Student: A tryptophan on one of the target's helices stands out at this site, with aliphatic side chains and several glutamates nearby. The target is a polymerase beta nucleotidyltransferase domain-containing protein from Clostridia, and the binder is a 66-residue minibinder.

Target: MKNRPVSQEYLENLRRAWQERARRKKEDMEKLRREALLKASAAAAHLKAKYGAAAVYLFGSLAGGGHFCKSSDIDLLVEGFPPEKSYWRMLVELEEITSPLEVSVVLAEDAVPGLREKARKEGILL

Starting binder: MTNEEKKKKIVRLLGMMERMAAWATRRLRKAIREGKLNRAALDDFTDYLTVSGEVPADVAELIRQL

Predicted structure:
Amino acid sequence: MKNRPVSQEYLENLRRAWQERARRKKEDMEKLRREALLKASAAAAHLKAKYGAAAVYLFGSLAGGGHFCKSSDIDLLVEGFPPEKSYWRMLVELEEITSPLEVSVVLAEDAVPGLREKARKEGILL
Amino acid sequence: MTNEEKKKKIVRLLGMMERMAAWATRRLRKAIREGKLNRAALDDFTDYLTVSGEVPADVAELIRQL
């Protein structure tokens, strides 16, 4: 099949098309990441305003610049969540704010060893 | 809301129901097993039941609209 001058141009066209698709995919992912950061910030603002949270840290893939994708969660560590307020109602409210992205909330007092330190050191304070 | 948007929301609400159930039941089972059952743990689970009980009606309404 490929042994003519046209095969060189054909291969170059395939490479260009692949590069264009890769560039567009990167742009789409950057847009999704930007939108997710806005939603995470809105979730943090809600936690501070309604629940009086002392601090909200973003951690996980959205914070680290790793592979963020459409199915990625927004991972929040929350300091100062009042024990008399409903954790579960807060989750339902946050899901409405971050939709269609899923949100995971870890209260600082429930965090596994090292997670608080990692979120404070490597995460984003919202 | 389009039918595709409704379907996507149904999937997300069902996932939320599953995650909430898993978290709440694991917390309560752990508290009982470790002898740490107290008023706060009972109130947390009762609150879970109240809040999670509201989600099925939302799902049923979206299904009716398809």

How should I read the trials?

Tutor: Compare each with the working design, the best binder so far. Structures and binding effects alike are computed, not measured, and may be mistaken.

Student: What does D44W do, in the binder's second helix?

Tutor: Predicted binding is greatly reduced. D44 hydrogen-bonds to the target's tryptophan, W88, and after the swap the binder cannot be placed reliably. A second bulky ring may not fit there, though that is only an inference.

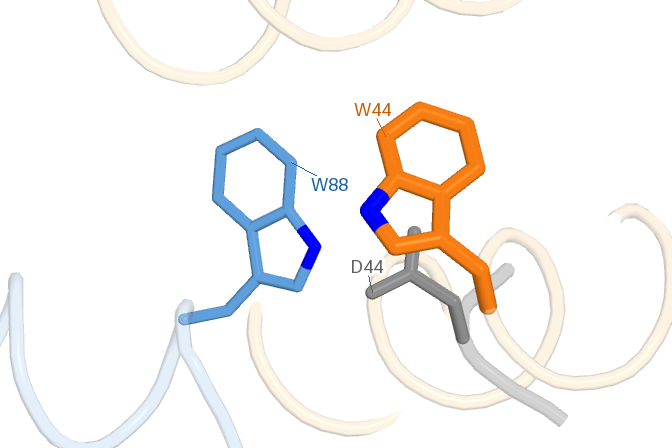
D44W beside target W88, with the old side chain gray, the new one orange and target residues blue. Here and below, any dashes link polar atoms that lie close in one sampled model; the text goes by what most predictions agree on, which may be fewer bonds.

Student: And M16K, in the first helix?

Tutor: It is predicted to destabilize the complex severely. M16 rests against the target's V92 and E95, whereas the lysine variant has no trustworthy binding position. A charge is probably unwelcome where a nonpolar side chain covered the valine.

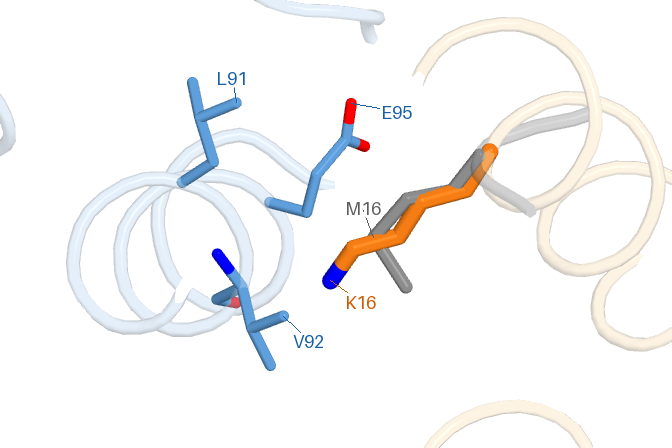
M16K laid onto the earlier design's pose, with target L91, V92 and E95.

Student: What about V51A, in the second helix?

Tutor: Predicted binding is sharply reduced. V51 lies against the target's W88 and R89, and with alanine the docking becomes uncertain. Removing two methyl groups plausibly leaves a gap beside the tryptophan.

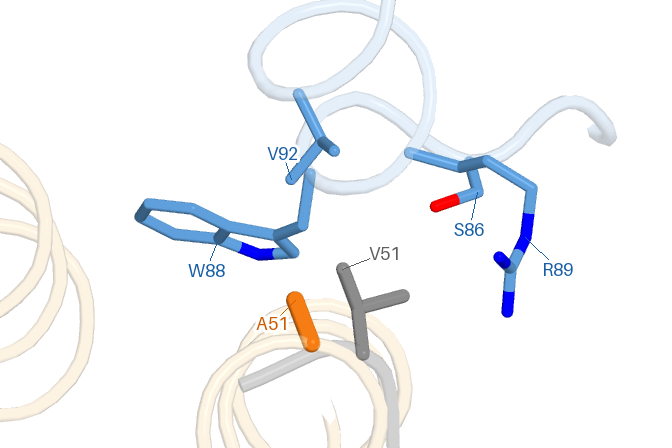
V51A overlaid on the earlier pose, with target S86, W88, R89 and V92.

Student: How does M16L fare?

Tutor: Predicted binding is improved, and this becomes the working design. Methionine touched the target's V92 and E95, while leucine keeps only E95, so the contacts don't explain the gain. Leucine is also nonpolar but less flexible, and may cost less to hold in place.

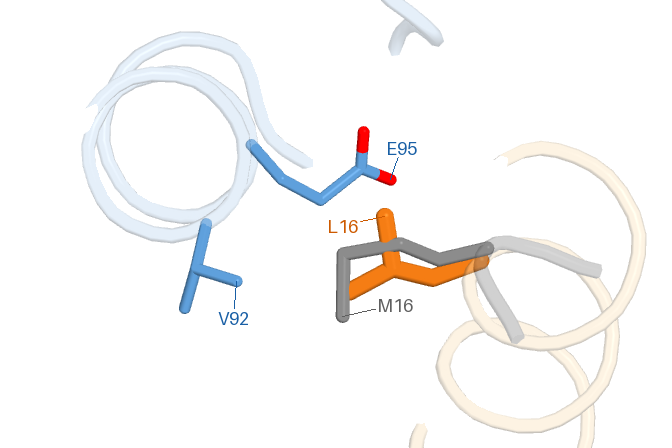
M16L with target V92 and E95.

Student: What happens with R19I, one turn along that helix?

Tutor: The swap is predicted to destabilize the complex strongly. R19 forms salt bridges with the target's E95 and E102. Isoleucine merely leans on E102, although binder L16 gains contact with target V92. The lost bridges need not be the cause: a branched, nonpolar side chain may simply suit this acidic patch poorly.

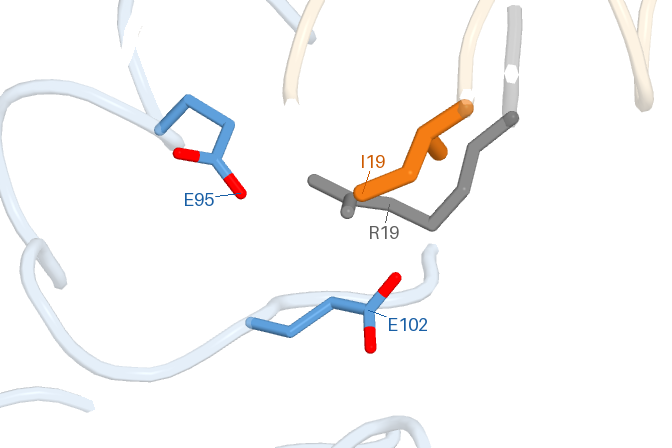
R19I with target E95 and E102.

Student: And R12H, earlier in the same helix?

Tutor: Predicted binding is reduced. R12 makes a salt bridge to the target's E96 and a hydrogen bond to its S99. Histidine still touches S99 but makes neither bond, perhaps for lack of reach. Binder K9 picks up a bridge to E96 without making up the loss.

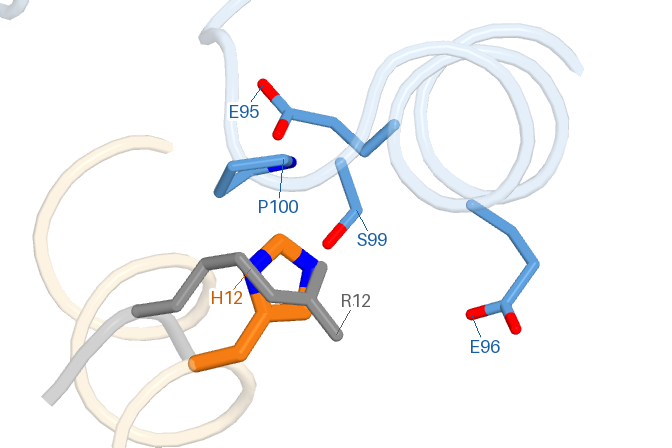
R12H with target E95, E96, S99 and P100.

Student: What does R19N give?

Tutor: Predicted binding is essentially unchanged, so R19 stays. Asparagine loses the bridges to the target's E95 and E102 and only grazes its L91 and V103. Elsewhere, binder R12 and L16 gain contacts while M20 and D47 lose some. The bridges therefore look dispensable, which suggests that isoleucine's trouble is its shape or greasiness.

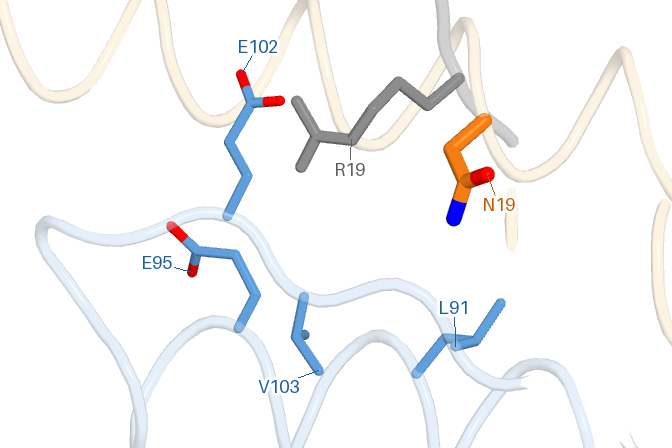
R19N with target L91, E95, E102 and V103.

Student: How about K9H, near the start of the first helix?

Tutor: It is predicted to destabilize the complex. K9 only brushes the target's E96, and histidine has no lasting contact, so the contacts say little. A positive charge near that glutamate may help even at a distance, and histidine is mostly neutral.

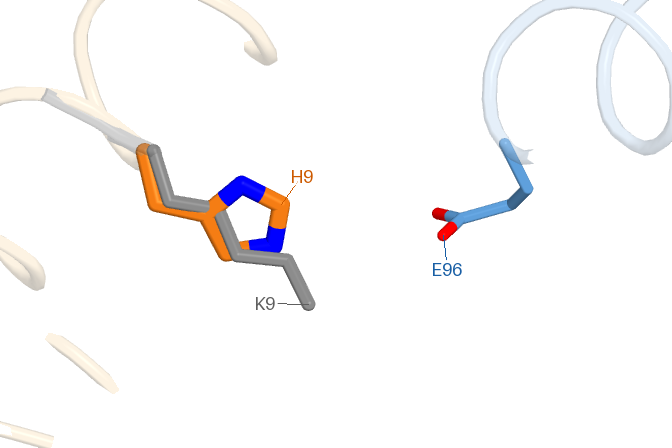
K9H with target E96.

Student: What comes of P56A, in the second helix?

Tutor: This swap is predicted to stabilize the complex, and the working design now carries M16L+P56A. Neither proline nor alanine makes steady contact with the target, but binder V55 and L16 now both press against target V92. Proline lacks the backbone hydrogen that a helix uses for bonding, so replacing it may let this stretch settle closer.

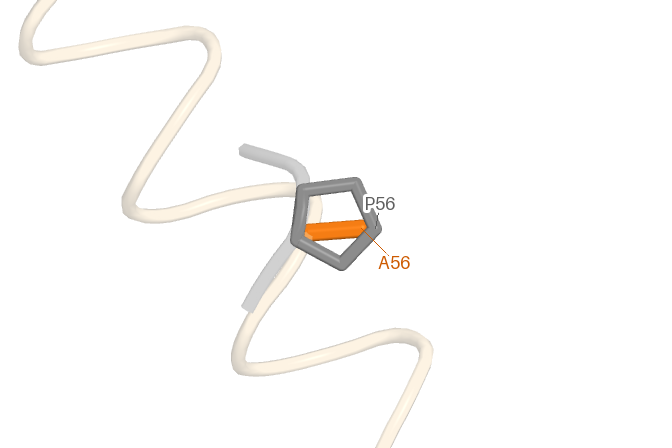
P56A, with no target residue close enough to draw.

Student: And L16K on that design?

Tutor: Predicted binding is reduced. Lysine keeps leucine's contacts with the target's V92 and E95 and even adds a salt bridge to E96, while binder W23 loses touch with target L91. As with M16K, the position seems to prefer a nonpolar side chain, and a new salt bridge is no guarantee of a gain.

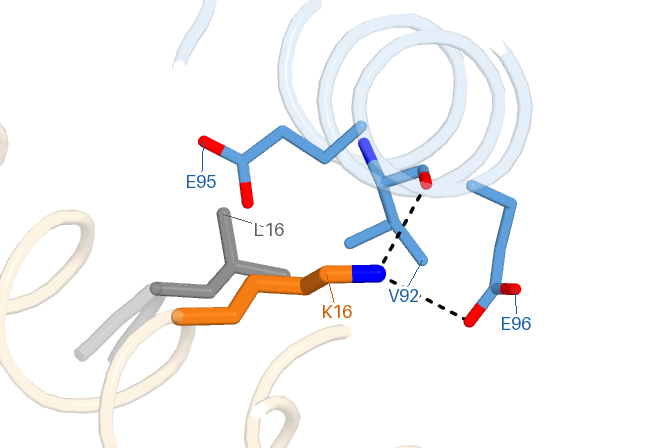
L16K with target V92, E95 and E96.

Student: What does A57G do, in the second helix?

Tutor: It leaves predicted binding about the same. Neither residue engages the target consistently. Glycine often loosens a helix, but no cost shows here, and the working design keeps alanine.

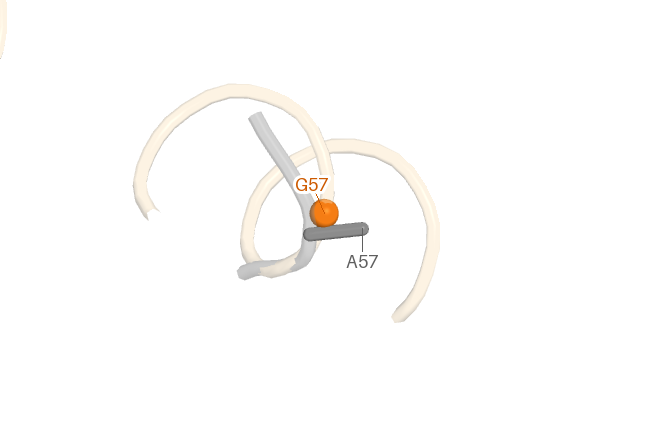
A57G, with no target residue near enough to show.

Student: How does D44M turn out?

Tutor: Predicted binding is practically unchanged, and D44 stays. Methionine keeps the backbone hydrogen bond to target W88, gives up aspartate's other hydrogen bond, and lies against Y87 and W88 instead. Binder R27 loses its contact with W88. A flexible chain apparently fits where the rigid tryptophan did not, though that trial used the starting design.

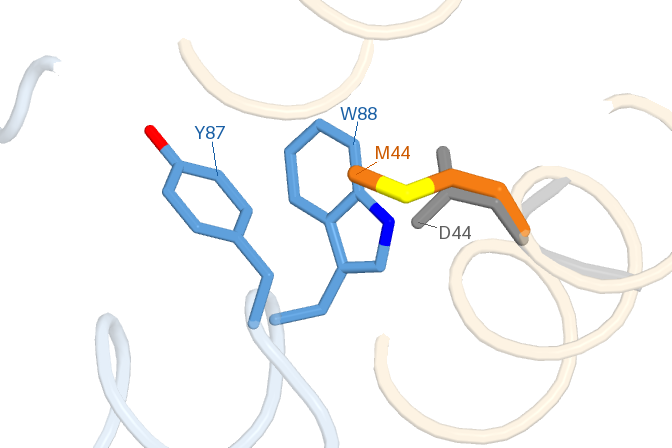
D44M with target Y87 and W88.

Student: What about R27N, late in the first helix?

Tutor: There is no real change in predicted binding. R27 lies along the target's Y87 and W88, while asparagine holds no steady contact. Binder D44 gains packing against W88, which might offset the loss. The swap is not carried forward.

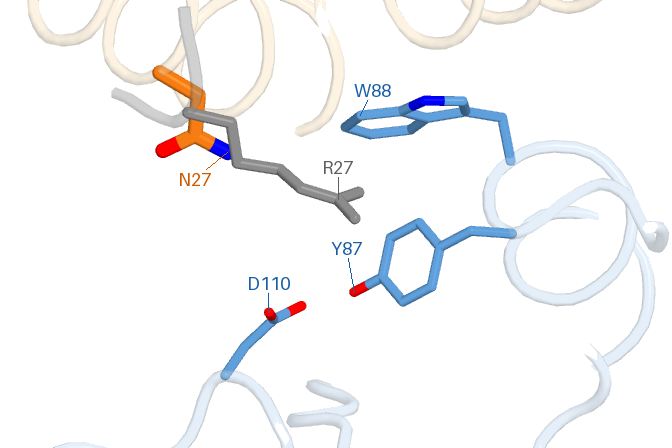
R27N with target Y87, W88 and D110.

Student: And K9R?

Tutor: Predicted binding stays level, so K9 remains. Arginine turns a glancing contact with target E96 into a salt bridge, with no evident benefit. Taken with K9H, this suggests that the positive charge matters more than a close pairing.

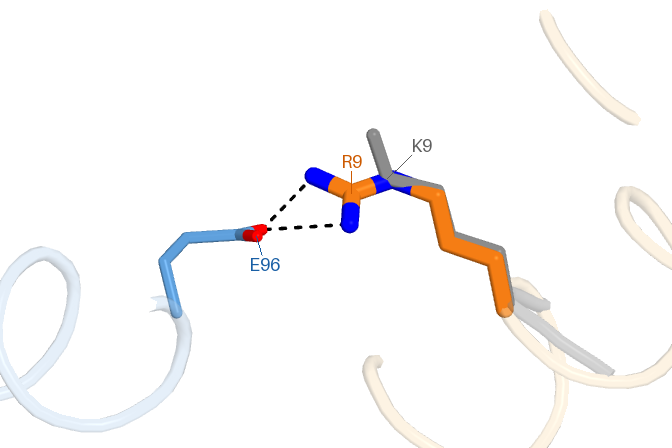
K9R with target E96.

Student: What is the result of R19K?

Tutor: Predicted binding is about unchanged, and arginine is retained. Lysine keeps the bridge to the target's E102, trades E95 for D73, and hydrogen-bonds to the backbone of V103. Binder W23 and R27 lose contact with target L91 and W88, respectively. This patch seems to offer polar side chains several comparable arrangements.

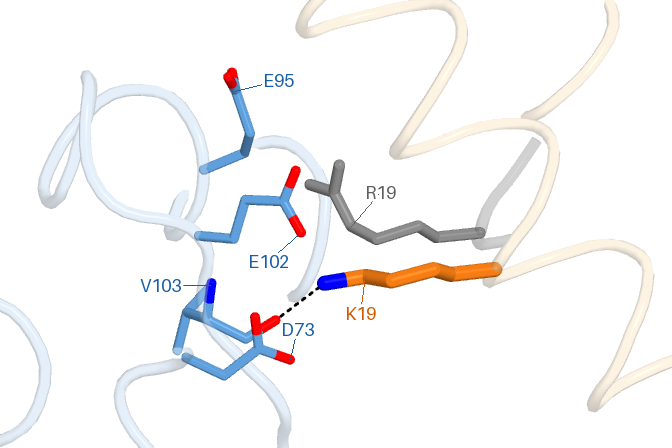
R19K with target D73, E95, E102 and V103.

Student: How does R27V compare?

Tutor: It makes little difference to predicted binding and is set aside. Valine gives up arginine's contacts with the target's Y87 and W88. Binder W23 also leaves target L91, and D44 loses its backbone hydrogen bond to W88, so those contacts appear expendable.

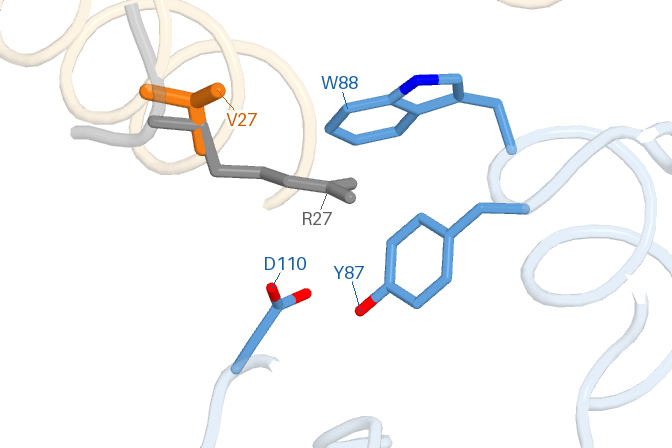
R27V with target Y87, W88 and D110.

Student: What about an aromatic ring there, R27Y?

Tutor: Predicted binding is again much the same. Tyrosine rests on the target's W88 but not Y87, and binder D44 loses its backbone hydrogen bond to W88. Another ring beside the tryptophan brings no net advantage, so R27 stays.

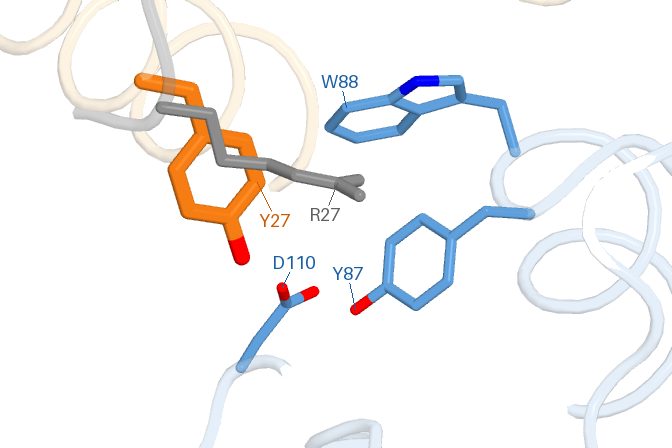
R27Y with target Y87, W88 and D110.

Student: And R27M?

Tutor: It is predicted neither to stabilize nor to destabilize the complex appreciably, and is not kept. Methionine touches target W88 but lets go of Y87. Meanwhile binder K9 gains a bridge to target E96, and W23 parts from target L91. Position 27 evidently accepts very different side chains.

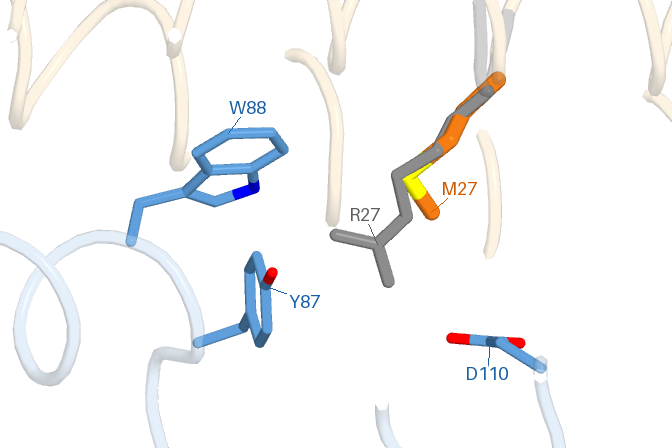
R27M with target Y87, W88 and D110.

Student: What does G53A do, in the second helix?

Tutor: Predicted binding is effectively unchanged, and glycine stays. Neither residue has a persistent contact with the target. Alanine generally favors a helix more than glycine does, but any such benefit does not show up here.

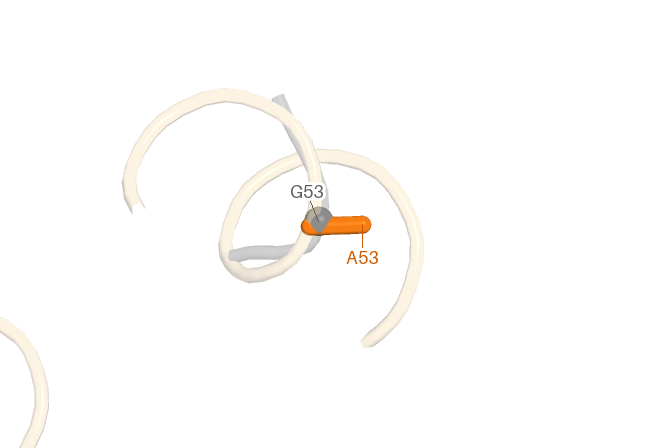
G53A, with no target residue close enough to include.

Student: Which design ranks highest overall?

Tutor: The one with M16L+P56A. Its predicted binding is greatly improved over the start, and its interface is modelled with confidence.

Final binder: MTNEEKKKKIVRLLGLMERMAAWATRRLRKAIREGKLNRAALDDFTDYLTVSGEVAADVAELIRQL

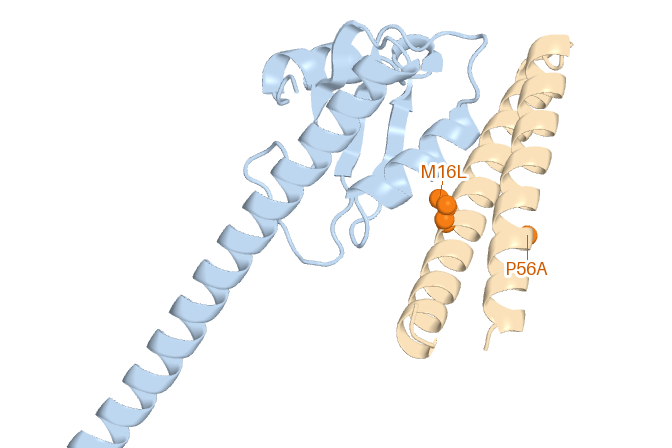
The whole final complex, with the target pale blue, the binder pale orange and the M16L+P56A side chains as orange spheres.

Student: So what does this target want from a binder?

Tutor: The predictions favor a snug, largely nonpolar enclosure for the target's W88, built from binder M20, W23, A24, Y48 and V51. Of these, only V51 is varied, and shrinking it is very costly. At the rim, binder D47 hydrogen-bonds to target S86 and E54 pairs with target R89, though no trial tests either. Binder position 44 takes aspartate or flexible methionine.

Around the target's V92, the predictions favor leucine at binder position 16, and alanine over proline at 56, which goes with V55 reaching that valine. Toward the target's acidic residues, they favor arginine at binder position 12, lysine or arginine at 9, and a polar or positive side chain at 19. Positions 27, 53 and 57 tolerate the swaps tried. The binder residues to avoid, on these predictions, are tryptophan at 44, alanine at 51, lysine at 16, isoleucine at 19, and histidine at 9 or 12.